Recognition of a DUF1330 domain-containing protein by a nanobody

The site on this DUF1330 domain-containing protein from Trichoderma posed a problem of mixed chemistry. Aromatic and aliphatic side chains lay beside charged ones, so a binder had to cover nonpolar surface without leaving polar groups deprived of both water and partners. Structures and outcomes alike were computed: a prediction, not an assay, decided each verdict.

Target: MSAMSPFSELGVAEKAIRAILKTAAKDKPVYMLNLVRYREQAEYRLDDLPEIQALPPCSGWQAFHERYAPAFLKASEGTENEVLFYGKHMGILIGEAEDEWDDMILVKYRSADDFYEFITSEKYSLHAMPHRLAALQDKKWIVYEQNDV

Starting nanobody: EVQLVESGGGVVQPGGSLRLSCAASGFSFDDAINYWYRQAAGIERELIASIDGGGTTDYVDSVKGRFTISRDNSENTMYLQMNSLRAEDTGLYYCAAYISPFVRLPGREQNYYWGQGTLVTVSS

Numbering is sequential along each chain and follows no antibody scheme. In the starting nanobody, the first working design, CDR1 paired two aspartates with target Lys88, and CDR2 lay against target Ser59 and Trp61. CDR3 reached from the target helix bearing His65 and Glu66 to the strand bearing Val83 and Tyr86.

Asp31→Trp and Tyr112→Arg were assessed together, and the predicted verdict was neutral. Trp31 exchanged a salt bridge to target Lys88 for packing against target Tyr86, Gly87 and Lys88, while Arg112 turned a hydrogen bond with target Glu66 into a salt bridge. Gains and losses may have cancelled.

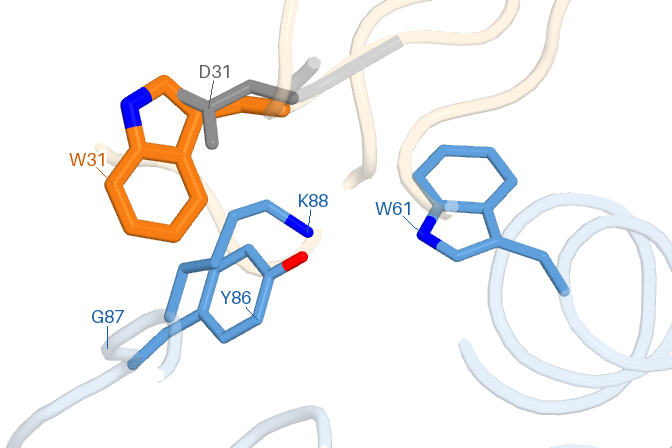
Asp31→Trp, with the old side chain gray, the new one orange, and target Trp61, Tyr86, Gly87 and Lys88 blue. Each close-up shows one of several predicted models, with close polar atoms joined by dashes; the text goes by what most predictions agree on, which may be fewer bonds.

For the Arg104→Ser variant, predicted binding was about the same. The arginine had donated a hydrogen bond to the backbone of target Val83, whereas serine found no lasting partner, suggesting that this bond contributed little.

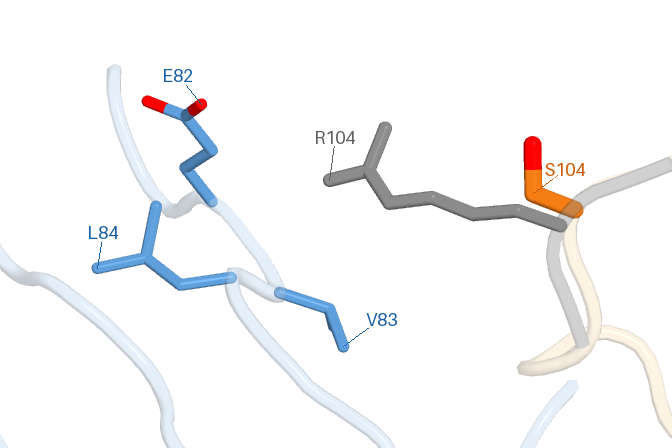
Arg104→Ser beside target Glu82, Val83 and Leu84.

Within CDR3, Pro101→Trp decreased the predicted affinity. The indole kept proline's contacts with target Ala69 and Pro70 and added Leu73, but binder Tyr98 and Tyr112 lost their hydrogen bonds to the helix. Its bulk may have displaced the loop.

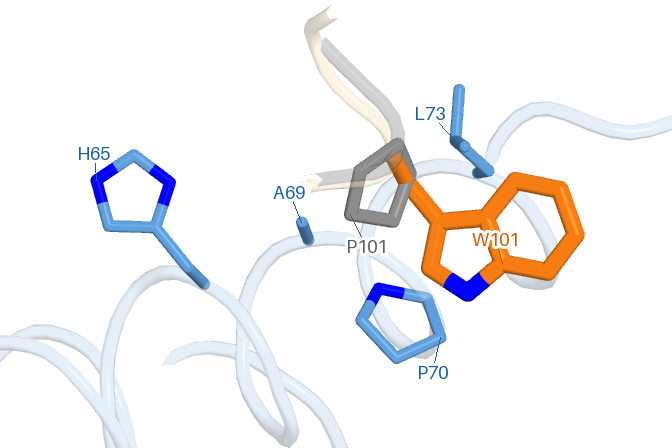
Pro101→Trp beside target Ala69, Pro70 and Leu73.

Gly54→Tyr, in CDR2, received a computed verdict of neutral. Glycine had only grazed target Trp61. Tyrosine lay against target Tyr38, Trp61, Lys88 and Asp102, and hydrogen-bonded to the target's Asp103 and Asp102 backbone. However, binder Asp31 lost its salt bridge to target Lys88, perhaps offsetting these additions.

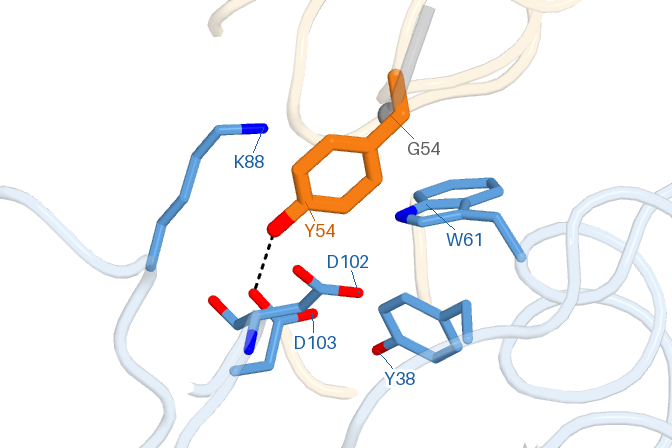
Gly54→Tyr beside target Tyr38, Trp61, Lys88, Asp102 and Asp103.

The Pro101→Ile variant was predicted to bind much as before. Isoleucine stayed on target Ala69 and traded Pro70 for Leu73. Other CDR3 residues gained packing while binder Arg104 lost its hydrogen bond, apparently an even exchange.

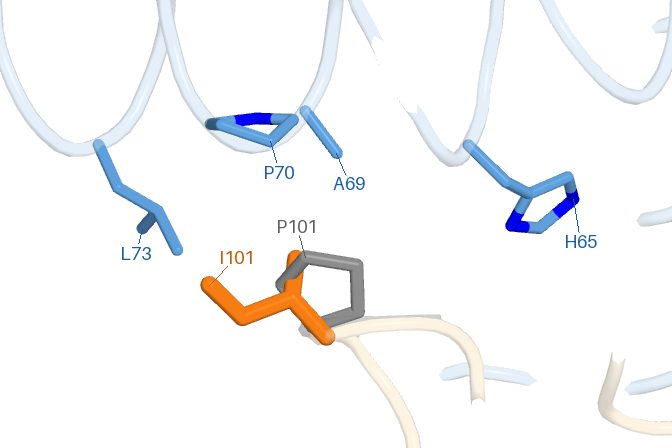
Pro101→Ile beside target Ala69, Pro70 and Leu73.

Within CDR2, Gly54→Leu increased the predicted affinity and gave a new working design. Leucine covered target Tyr38, Trp61 and Asp102, surface that glycine had left nearly untouched, although binder Thr56 and Arg104 lost contacts. Unlike tyrosine, it preserved the salt bridge from binder Asp31 and had no hydroxyl to desolvate, which may explain the difference.

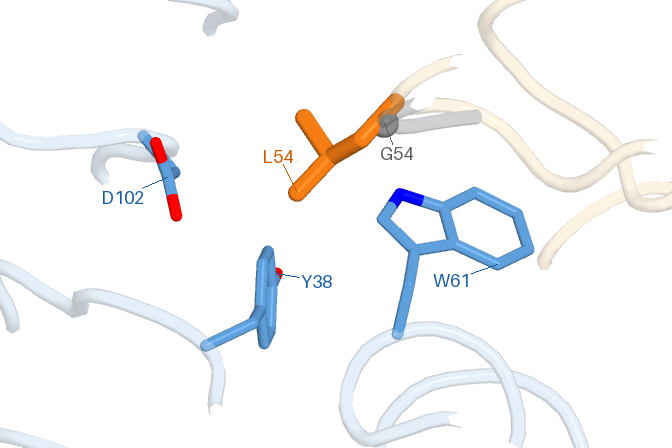
Gly54→Leu beside target Tyr38, Trp61 and Asp102.

Ile33→Val, Asp58→Ala and Tyr98→Phe were assessed together. The predicted verdict was a gain, and all three entered the working design. Val33 still rested on target Trp61 and Gln62, Phe98 still lay against target Glu66, and binder position 58 made no stable contact in either form. Elsewhere, binder Thr56 regained target Ser59, while binder Asp30 lost its salt bridge and Leu54 left target Asp102. These shifts did not explain the gain, and no single substitution could be credited.

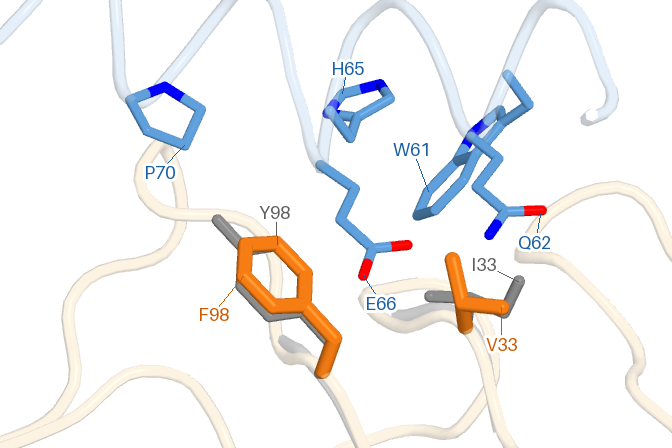
Ile33→Val and Tyr98→Phe beside target Trp61, Gln62, His65 and Glu66.

For the Thr56→Asn variant, modelled binding was essentially unchanged. Threonine had packed against target Ser59, which asparagine only brushed, so this CDR2 contact seemed dispensable.

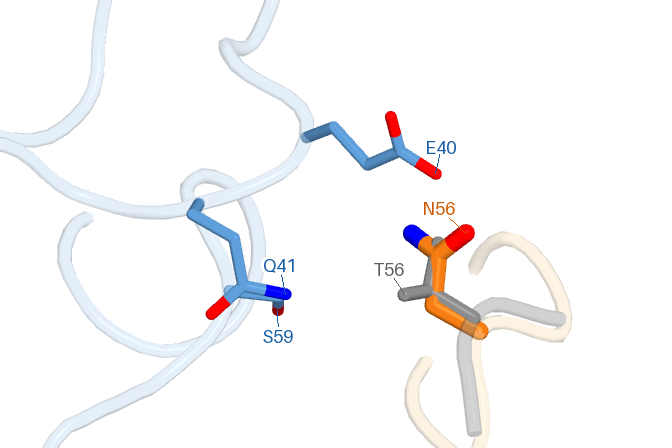
Thr56→Asn beside target Glu40, Gln41 and Ser59.

Within the binder, Asp31→Tyr and Tyr112→Asn left the expected affinity about level. Tyr31 gave up the salt bridge to target Lys88 and leaned on target Tyr86, while Asn112 lost the hydrogen bond to target Glu66. Binder Asp30 resumed pairing with the lysine, possibly compensating for its neighbour.

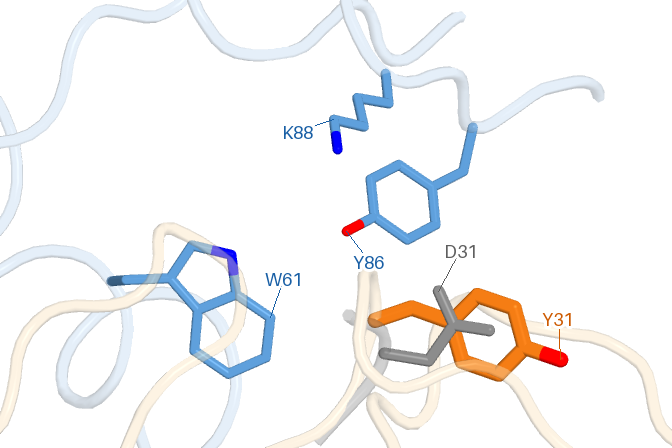
Asp31→Tyr beside target Trp61, Tyr86 and Lys88.

For Asp30→Ser, Asp52→Ser and Phe98→Asn, the computed verdict was a loss. Ser30 replaced packing against target Lys88 with a hydrogen bond, and Ser52 kept target Trp61 but lost the bond to target Ser59. Asn98 gained a hydrogen bond to target Glu66 as binder Tyr112 lost its own. Removing either the ring or the carboxylates could have been responsible.

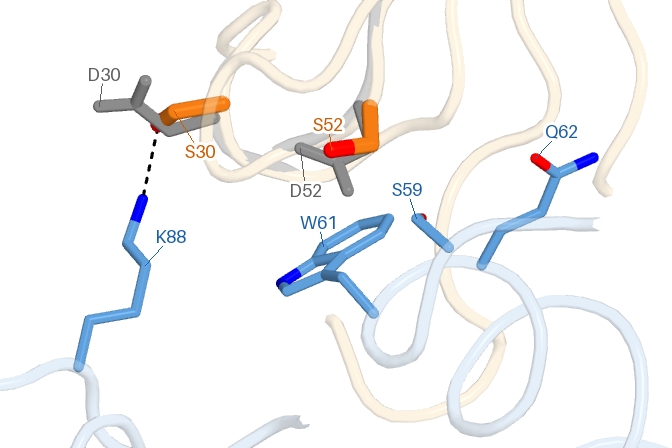
Asp52→Ser and Asp30→Ser beside target Ser59, Trp61, Gln62 and Lys88.

The design with Gly53→Arg, Phe98→Trp and Ser100→Asp was predicted to bind far worse. It could not be placed reliably on the target, so its contacts were unknown. Previously Gly53 had skimmed target Trp61, Phe98 had covered target Glu66, and Ser100 had hydrogen-bonded to target His65. Crowding and burial of new charges were both plausible causes.

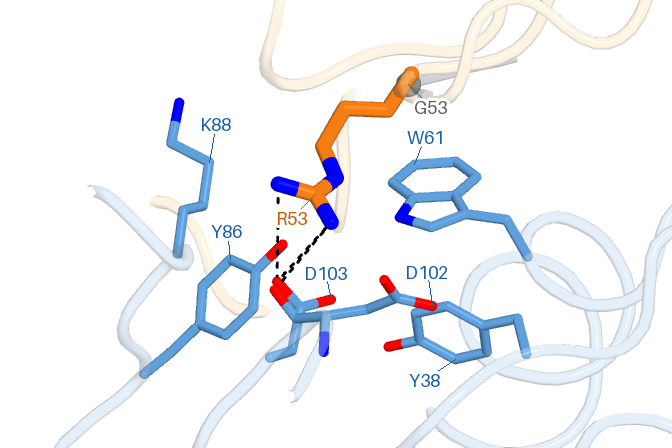
Gly53→Arg beside target Tyr38, Trp61, Tyr86, Lys88, Asp102 and Asp103.

Within CDR3, Phe98→His alone lowered the predicted affinity. Histidine retained the packing against target Glu66 and added a hydrogen bond, while binder Tyr112 again lost its bond to that glutamate. As with asparagine, the polar group may have cost more to desolvate than its new bond repaid.

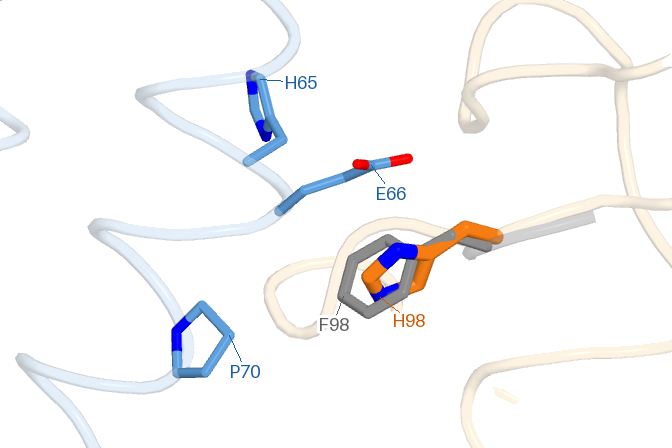
Phe98→His beside target His65, Glu66 and Pro70.

Ser28→Arg, Thr56→Asn and Glu109→Lys drew a predicted verdict of neutral. Binder positions 28 and 109 had no persistent target contact before or after, and Asn56 loosened the packing against target Ser59 to a light touch on it and Glu40. The added positive charges apparently found no partner.

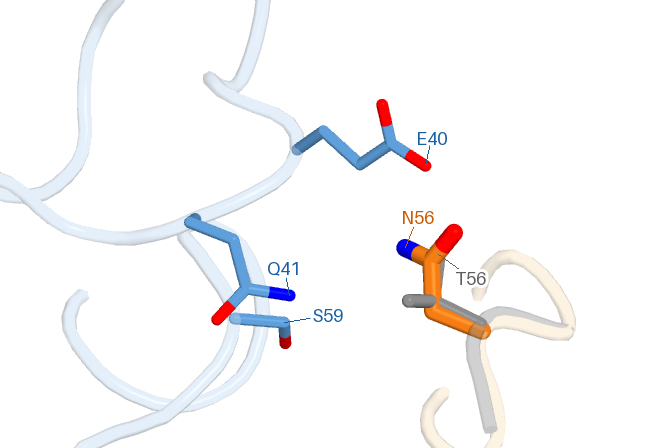
Thr56→Asn beside target Glu40, Gln41 and Ser59.

For the Phe29→Leu and Tyr112→Leu variant, predicted binding improved, and both substitutions joined the working design. Neither leucine held a steady target contact, nor had Phe29, and the hydrogen bond from Tyr112 to target Glu66 disappeared. Binder Asp30 moved from packing against target Lys88 to a salt bridge. The contacts offered no clear explanation, but the result cast doubt on blaming earlier losses on the Tyr112 bond alone.

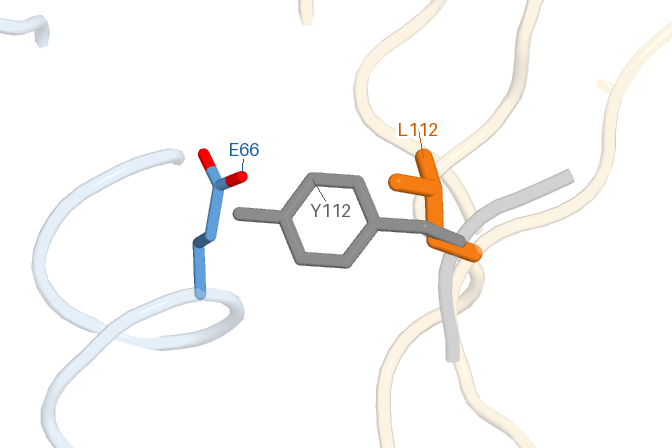
Tyr112→Leu beside target Glu66.

Within the binder, Ala32→Ile, Tyr35→Asn and Phe102→Val greatly decreased the expected affinity, and no dependable arrangement of the complex emerged. Ala32 had scarcely met target Trp61, but Tyr35 had hydrogen-bonded to target Gln62 and Glu66, and Phe102 had nestled among target Phe64, Ala69, Val83 and Tyr86. Shortening both aromatic residues probably removed important support, although the larger Ile32 could also have interfered.

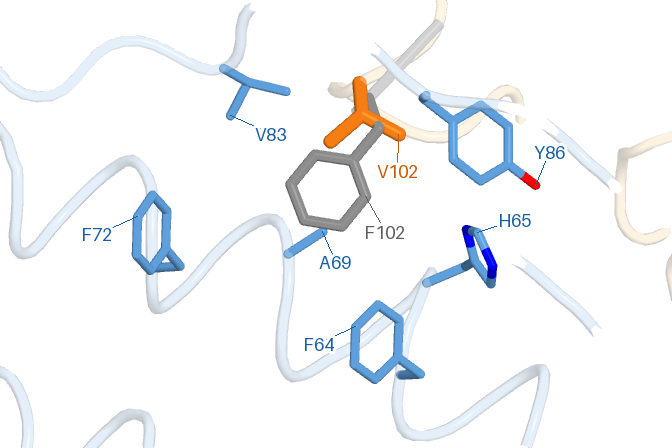
Phe102→Val beside target Phe64, Ala69, Val83 and Tyr86.

Asp52→Trp, Ser100→Gln and Pro101→Val were assessed together, and the computed verdict was a large loss. The binder's placement became uncertain. Asp52 and Ser100 had hydrogen-bonded to target Ser59 and His65, respectively, and Pro101 had rested on target Ala69 and Pro70. Larger side chains may not have fitted these close approaches.

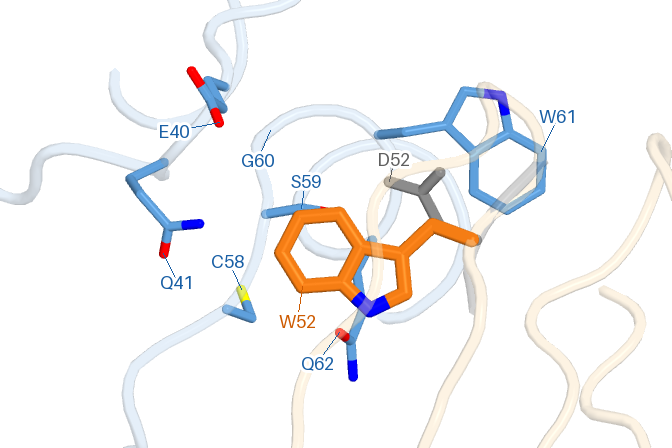
Asp52→Trp, laid onto the earlier design's pose, beside target Ser59, Trp61 and Gln62.

The best design overall carried Phe29→Leu, Ile33→Val, Gly54→Leu, Asp58→Ala, Tyr98→Phe and Tyr112→Leu. Its interface was modelled with confidence, and it was predicted to bind far better than the starting nanobody.

Final nanobody: EVQLVESGGGVVQPGGSLRLSCAASGFSLDDAVNYWYRQAAGIERELIASIDGLGTTAYVDSVKGRFTISRDNSENTMYLQMNSLRAEDTGLYYCAAFISPFVRLPGREQNLYWGQGTLVTVSS

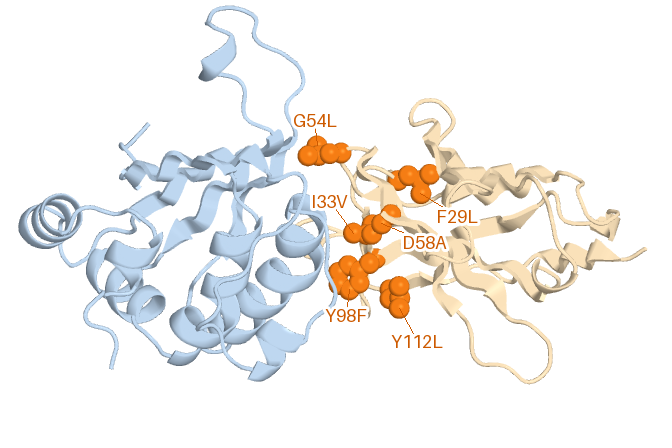
The final complex, with the target pale blue, the binder pale orange and the side chains that differ from the start as orange spheres.

The predictions favored a binder with nonpolar side chains of suitable size among a few polar anchors. The clearest single gain was leucine at binder position 54, against target Tyr38 and Trp61. Phenylalanine was preferred to histidine at binder position 98, even beside a glutamate. The favored interface also kept binder Val33 on target Trp61, Pro101 on the helix, and Phe102 and Val103 against target Tyr86. Its polar links ran from binder Asp30 and Asp31 to target Lys88, from Tyr35 to target Gln62 and Glu66, from Asp52 to target Ser59, and from Ser100 to target His65. Binder positions 31, 56, 104 and 112 tolerated change.

The predictions disfavored tryptophan at binder position 101 and, on the evidence of combined substitutions only, added bulk or charge at 52, 53 and 100 or loss of the rings at 35 and 102. Extra contacts alone did not reliably improve predicted binding.